# Design review: a nanobody against a Maricaulis DUF6916 protein

An arginine on a target loop, flanked by the binder's acidic side chains and a tryptophan, is the landmark of this site on the DUF6916 domain-containing protein from Maricaulis. The binder is a nanobody (VHH). All structures and binding outcomes here are computed predictions, not measurements.

Target sequence: MKLLEDLKPEDFETLVGKAFELDGHTVTLKKVETREAPGKKFRAPMSLVFAGPEDTGVIAGTHTLSHPDIGEHALLVHRVTDPDEPTYEIVLG

Starting binder: EVQLVESGGGLVQTGDSLRLSCAASGSTLDFSLMAWFRQAPGKQRELVARVWIDGDIEYADFAKVRFTISRDTAKQTVYLQMSSLRPEDTAVYYCAVVYGLRPYWGQGTQVTVSS

Backbone model:
């Protein structure tokens, strides 16, 4: 089980298309996006985009994301607009 | 740990402006993201605006024209300038930051816009 501080974009990129649990609801990782850090002392931010059912009850806030390969972590989650399916974004720094 | 204090809320009239501030505790911290959210009565909390560590800014559609997010990294403070306020902007406004992969939230500041 990985510590939160040890998570990298690569840990999620191999899991695109796989199921995760978000507050006990099944969601599917669709995409991992990264940004350049403004200097070597900063951690590069990343966004994880998930598809999930409308009935998760997730509102913007801190919610628990889990998967056997990454462990269980309390992260910033909010709903984003997508014309095709209920979509959630999780931001990690 | 990071603690956030929002200020600048209050009761205003339709068409007024307000500037919200969110100050982070104590030390110089490099937040990957600083953001404003709001929760109106009977509604879910929603993103208003956010600024990434690289300076990139994103707004919700309802905020693009009337609201401006900015930050002062020397003061560890993020601002939300709200203009042309309307009754539907009535909400508790929350500051959030991401530091060390962890989210931190303020307790919120009430903005009430009367007609």
């Amino acid at each position: 089980m990985k510590l939160l501080e040890d998570l990298k974009p690569e840990d999620f990129e191999t899991l695109v298309g796989k199921a995760f649990e978000l507050d006990g609801h099944t969601v599917t990782l669709k995409k991992v996006e990264t940004r350049e850090a403004p200097g070597k002392k900063f951690r590069a931010p990343m966004s994880l985009v998930f598809a999930g059912p409308e009935d998760t009850g997730v509102i913007a806030g801190t919610h628990t994301l889990s998967h056997p390969d990454i462990g269980e972590h309390a992260l910033l989650v909010h709903r984003v607009t997508d014309p095709d399916e209920p979509t959630y974004e999780i931001v990690l720094g | 740990e990071v603690q956030l204090v929002e200020s600048g809320g209050g009761l205003v009239q339709t068409g007024d402006s307000l500037r919200l501030s969110c100050a982070a505790s104590g030390s110089t911290l490099d937040f990957s993201l600083m953001a404003w959210f709001r929760q109106a009565p009977g509604k879910q909390r929603e993103l208003v605006a956010r600024v990434w560590i690289d300076g990139d800014i994103e707004y919700a559609d309802f905020a693009k024209v009337r609201f401006t997010i900015s930050r002062d990294t020397a003061k560890q403070t993020v601002y939300l300038q709200m203009s042309s306020l309307r009754p539907e902007d009535t909400a508790v406004y929350y500051c959030a930051v991401v530091y060390g992969l962890r989210p931190y939230w303020g307790q919120g500041t009430q903005v009430t816009v009367s007609s």

Numbering runs sequentially along each chain and follows no antibody scheme. The landmark is target R35, met by W52, D54, D56 and E58 of the binder's CDR2. CDR1 lies against target F42, P45, V91 and the terminal G93. CDR3 reaches the helical target residues L4 and E5, and joins the framework in covering the strand surface around target L76.

Each candidate is made from, and compared with, the template: the best design up to that point.

## 1. V98M and L101W

Versus the template, the candidate with V98M and L101W is predicted to bind worse. In CDR3, M98 keeps the valine's contact with target L76 and extends to V91 and L92, while W101 loses the leucine's contact with target L92. Binder S32 and I53 also slip off target P45. The added bulk may disturb the fit, though either replacement could be responsible.

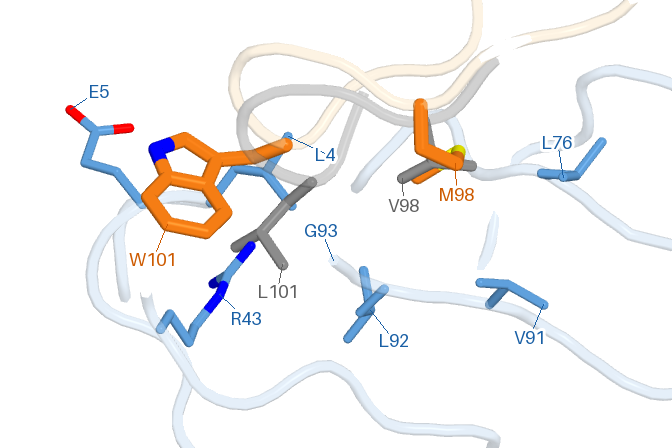
L101W and V98M near target L4, R43, L76 and L92, with old side chains in gray, new ones in orange and target residues in blue. These views use one predicted model apiece and draw its polar contacts as dashes; the text follows the consensus of the predictions, so the two can differ.

## 2. S32G, W52Y and V98L

The S32G, W52Y and V98L variant is modelled to engage the target far less strongly than the template. The original residues, one in each CDR, rest on target R35, P45, L76, V91 and G93 between them. The candidate has no reliable docked position, so contacts cannot explain the loss.

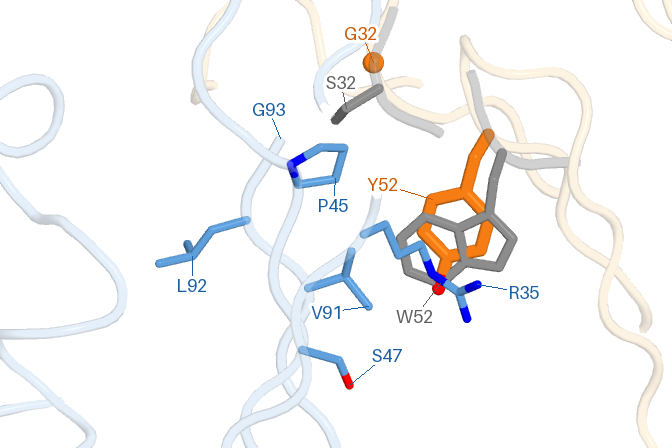
W52Y and S32G with target R35, P45, V91 and G93.

## 3. L33F

In the prediction, L33F appears neutral, and the template stands. Leucine and phenylalanine at this CDR1 position both lean on target V91. The ring finds no new partner, while binder F37 leaves target L76 and binder I53 leaves target P45.

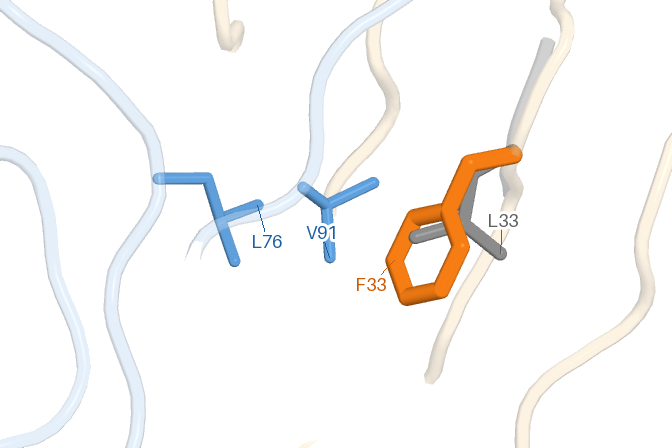
L33F beside target L76 and V91.

## 4. D30L, S32F and P103I

The D30L, S32F and P103I mutant is expected to bind far less avidly than the template. Beforehand, binder D30 touches target F42, binder S32 sits against target P45 and G93, and binder P103 covers target T62, L75 and L76. No dependable complex emerges afterwards. Crowding in CDR1 and loss of the proline's rigidity in CDR3 are both possible causes.

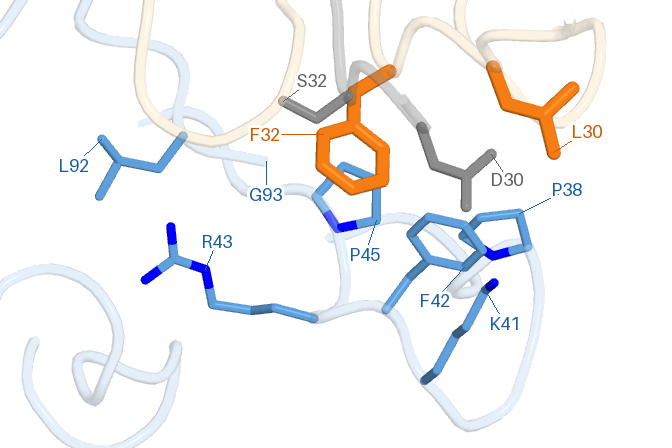
S32F and D30L with target K41, F42, P45 and G93.

## 5. S32M, R50M and W52E

With S32M, R50M and W52E, computed affinity is on par with the template, which is retained. M32 moves from target P45 and G93 to R43. M50 trades a hydrogen bond to target H78 and a salt bridge to E89 for nonpolar contact with H78 and V91.

E52 gives up the tryptophan's broad packing for a salt bridge to target R35, while binder E58 loses its own and approaches the like-charged target E89. Gains and losses may cancel.

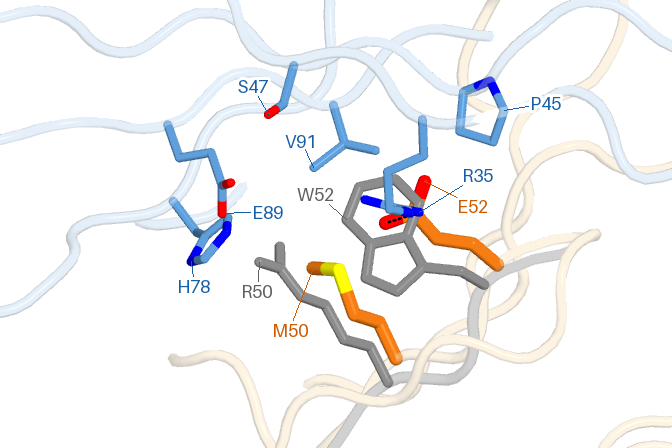
W52E and R50M among target R35, H78, E89 and V91.

## 6. L33S and R102N

Adding L33S and R102N is predicted to make binding much weaker. The replacements remove the leucine that meets target V91 and the CDR3 arginine that lies on target L4 and pairs with E5. Either loss could matter, but the candidate's placement is too uncertain to reveal new contacts.

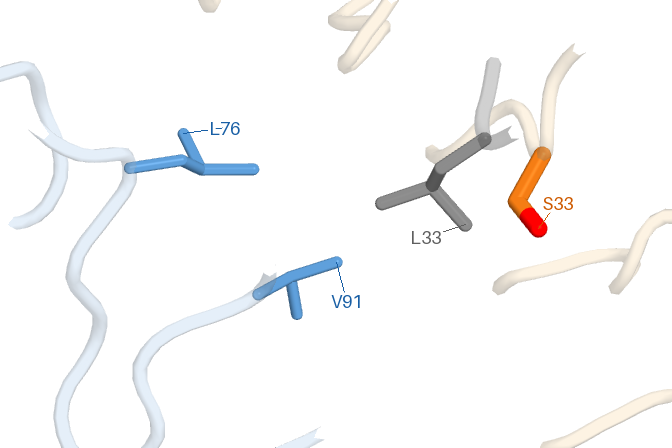
L33S with target L76 and V91.

## 7. G100R

Versus the template, G100R is predicted to bind better, and it is carried forward. The CDR3 glycine only grazes target L4, and the arginine only grazes L4 and G93. Neighbouring binder L101, however, gains a main-chain hydrogen bond with target G93. The benefit may come from replacing a flexible glycine and settling the loop.

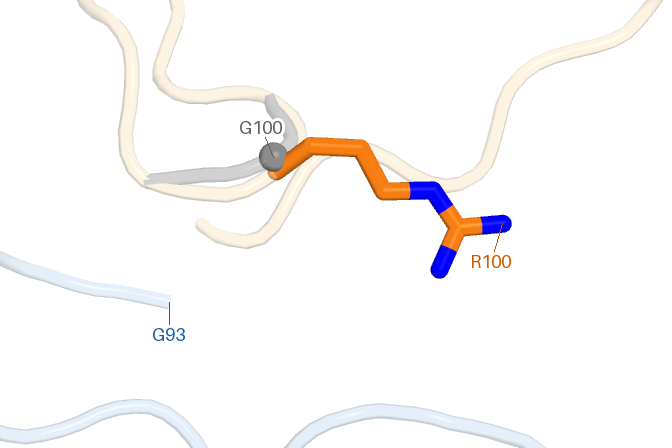
G100R near target G93.

## 8. S32N

The S32N variant is modelled to engage the target about as strongly as the template, and is not adopted. Asparagine keeps the serine's contacts with target P45 and G93 and adds hydrogen bonds to the backbone of R43 and G93. Binder L101 meanwhile loses its main-chain bond to target G93 and its contact with E5, which may offset the gain.

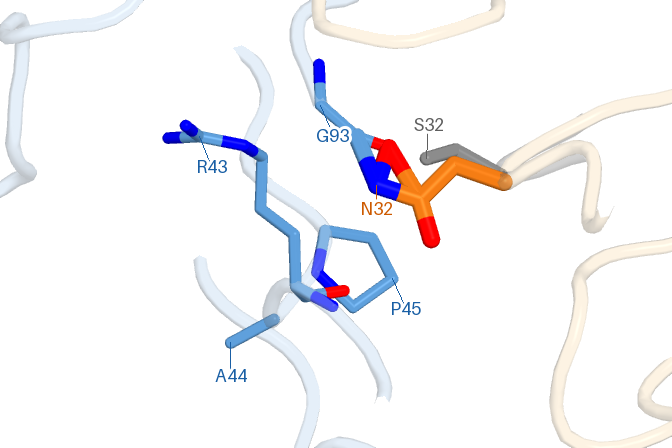
S32N among target R43, A44, P45 and G93.

## 9. D30I

As modelled, D30I appears neutral for binding, so aspartate stays. Both side chains rest against target F42, suggesting that this CDR1 contact depends little on whether the residue is charged or hydrophobic.

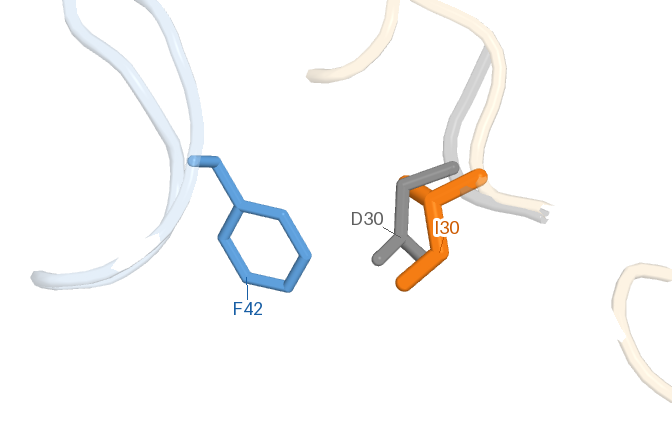
D30I beside target F42.

## 10. S32F and W52E

The S32F and W52E mutant is expected to bind far less avidly than the template. F32 adds target V91 and L92 to the serine's contacts. E52 forms a salt bridge to target R35 but abandons P45 and V91. Binder E58 again loses target R35 and nears E89, and binder L101 loses its backbone bond to target G93.

W52E also occurs in the neutral candidate 5, whereas both candidates containing S32F fare badly. That casts suspicion on the ring at position 32 without isolating it.

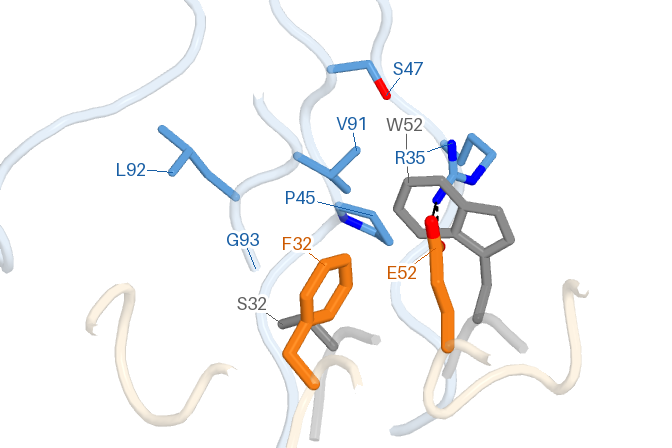
S32F and W52E with target R35, P45, V91, L92 and G93.

## 11. L29K and D54G

With L29K and D54G, computed affinity improves over the template, and both replacements are kept. Position 29 in CDR1 has no lasting target contact before or after. In CDR2, G54 gives up the salt bridge to target R35 and merely brushes E36 and P38.

Binder D56 also loses its bridge to target R35, binder R50 moves near that like charge, and binder L101 loses its backbone bond to target G93. These contacts do not explain the gain, and neither replacement can take sole credit.

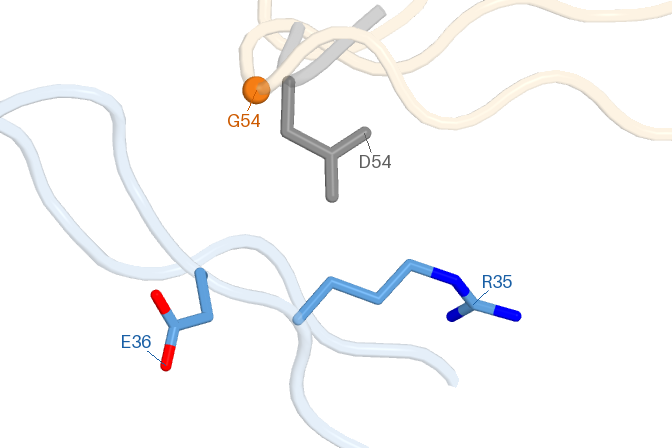
D54G near target R35 and E36.

## 12. L33N, A96L and R100V

Adding L33N, A96L and R100V is predicted to make binding much weaker. N33 only skims target V91, where leucine made a firm contact. L96, at the base of CDR3, newly reaches target L76, while V100 loses the arginine's faint contact with target L4. Binder L101 and R102 come away from target L92 and L4, respectively.

As in candidate 6, a polar residue at position 33 accompanies a large loss, plausibly because target V91 needs a hydrophobic partner. Other replacements confound both cases.

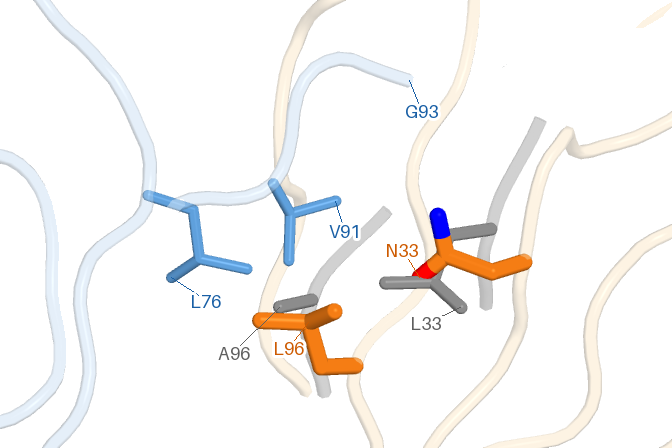
L33N and A96L with target L76, V91 and G93.

## 13. R50Y

Versus the template, R50Y is predicted to bind worse. Tyrosine removes the like-charge approach to target R35 and touches V91, but it turns the salt bridge with target E89 into a hydrogen bond. Binder I53 also leaves target P45.

The charge pair may be worth more than the relief from repulsion. It need not be indispensable, since candidate 5 holds level with methionine here alongside other changes.

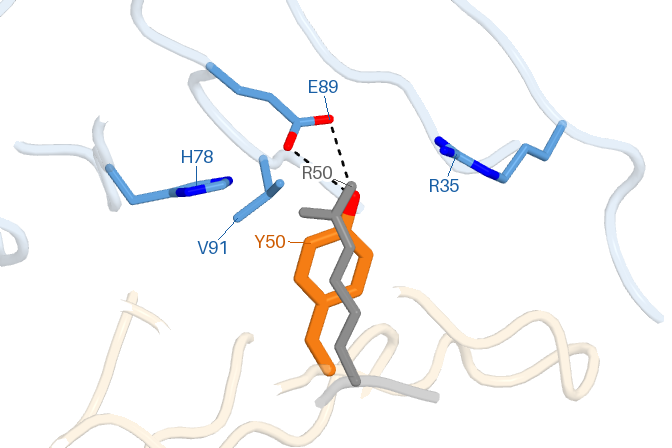
R50Y among target R35, H78, E89 and V91.

## 14. W52F, I53S and L101Q

The W52F, I53S and L101Q variant is modelled to engage the target far more strongly than the template, and takes its place. F52 preserves the tryptophan's contacts with target R35, P45 and V91. S53 stays on target P38 and F42 but releases P45.

Q101 keeps the leucine's packing against target L4, R43, L92 and G93, and adds hydrogen bonds to the backbone of L4, L7 and G93. Its own main chain also bonds with target G93. Glutamine offers a hydrocarbon stem and an amide tip, which plausibly suits a spot lined with both nonpolar atoms and available backbone groups.

Elsewhere, binder S32 bonds to the backbone of target G93, binder D56 regains target R35, and binder V98 reaches target L92. The improvement belongs to the replacements as a group.

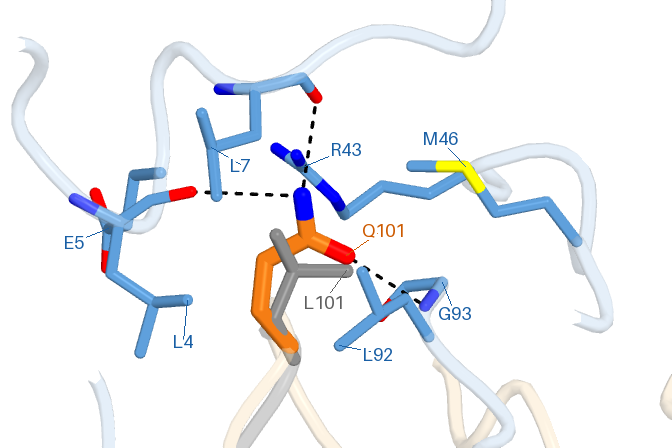
L101Q among target L4, L7, R43, L92 and G93.

## 15. S53I and Q101L

In the prediction, reverting with S53I and Q101L appears to compromise binding. I53 recovers target P45, but L101 cannot make the glutamine's side-chain hydrogen bonds, although its main-chain bond to target G93 survives. Binder R100 loses its own backbone bond to that glycine.

Because F52 is unchanged, the S53 and Q101 pair evidently contributes, and both stay. The contacts point toward glutamine, though this comparison does not separate the two.

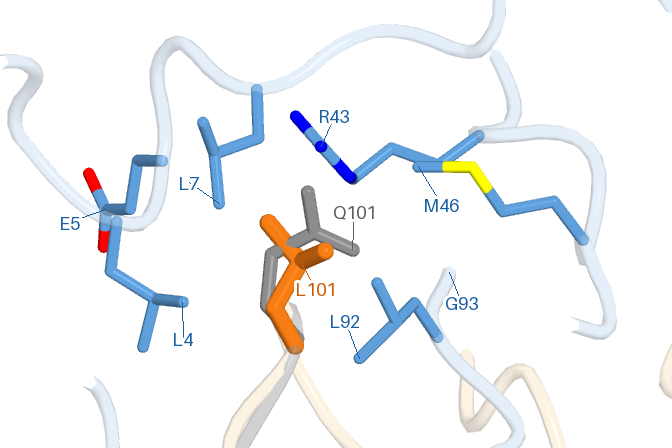
Q101L with target L4, E5, L7, R43 and G93.

## 16. R100N

The R100N mutant is expected to bind about as avidly as the template, which keeps its arginine. Asparagine exchanges contact with target E5 for a hydrogen bond to R43 and preserves the main-chain bond to target G93. Positive charge therefore seems unnecessary here, and backbone placement may matter more.

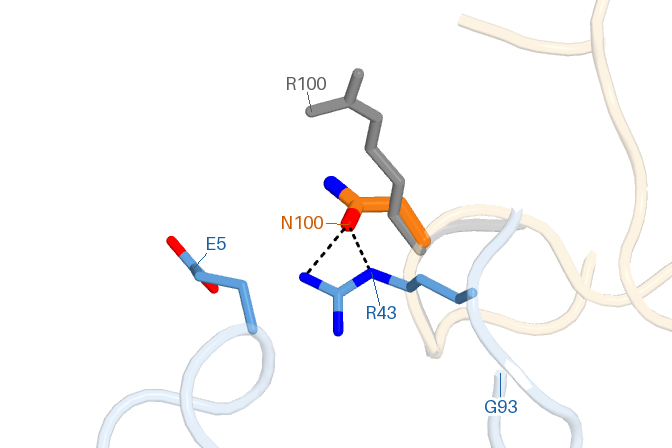
R100N near target E5, R43 and G93.

## 17. G54E

With G54E, computed affinity declines relative to the template. Where glycine hardly reaches target E36 and P38, glutamate lies along target R35 and forms a salt bridge, so the contacts alone do not account for the decline.

The CDR2 turn may prefer glycine's backbone freedom, or another acid may not repay the cost of shedding water. Either reading agrees with candidate 11.

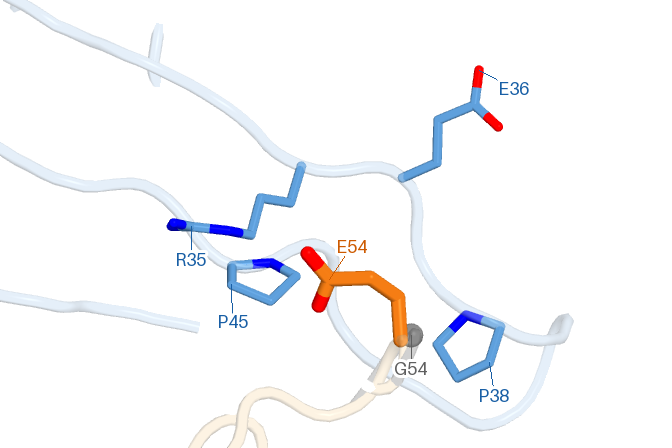
G54E with target R35, E36, P38 and P45.

## 18. F52I

Adding F52I is predicted to make binding weaker, so phenylalanine remains. Isoleucine touches the same target residues, R35, P45 and V91. However, binder R50 loses its hydrogen bond to target H78, binder E58 loses its bridge to target R35, and binder R100 nears the like-charged target R43. A flat ring may support the surrounding polar contacts better than a branched side chain does.

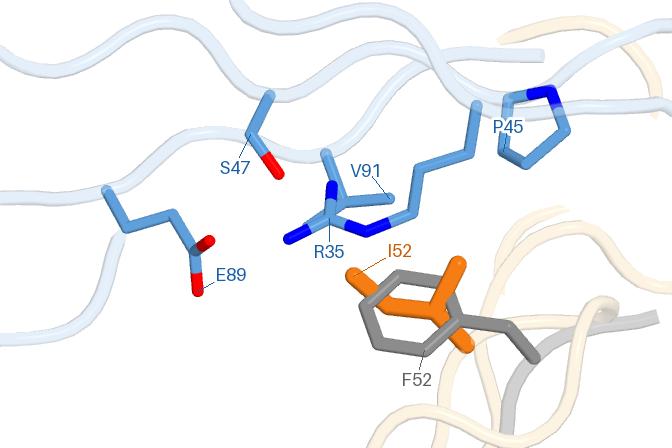
F52I among target R35, P45, E89 and V91.

## The resulting design

Candidate 14 is the best overall, carrying L29K, W52F, I53S, D54G, G100R and L101Q. It is predicted to bind far better than the starting nanobody, and its interface is modelled with confidence.

Final binder: EVQLVESGGGLVQTGDSLRLSCAASGSTKDFSLMAWFRQAPGKQRELVARVFSGGDIEYADFAKVRFTISRDTAKQTVYLQMSSLRPEDTAVYYCAVVYRQRPYWGQGTQVTVSS

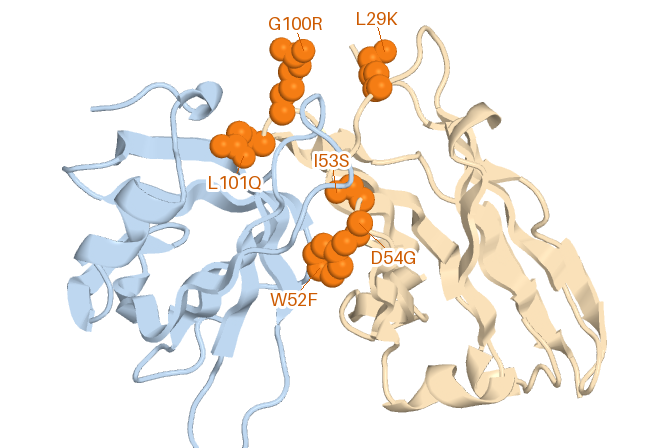
The whole final complex, with the target in pale blue, the binder in pale orange and side chains that differ from the start as orange spheres.

## What this target wants from a binder

The predictions favor a CDR3 that hydrogen bonds to the target's backbone at L4, L7 and G93. Glutamine at binder position 101 does this in the best design, paired with serine at 53, and either arginine or asparagine serves at 100. Binder V98, R102 and P103, with framework F37 and W105, cover target E5 and the surface around L76, though none is tested alone.

In CDR2, the favored arrangement is phenylalanine at 52 against target R35, P45 and V91, arginine at 50 facing target E89, and glycine at 54. Binder D56 and E58 supply the charge partners for target R35. In CDR1, the predictions support serine or asparagine at 32 and leucine or phenylalanine at 33, while position 30 accepts aspartate or isoleucine.

Single replacements argue against tyrosine at 50, isoleucine at 52 and glutamate at 54. Combined replacements warn, less specifically, against phenylalanine at 32, polar residues at 33, and extra bulk at 98 and 101. An added salt bridge or hydrogen bond does not by itself improve predicted binding, so each is best judged alongside the contacts it displaces.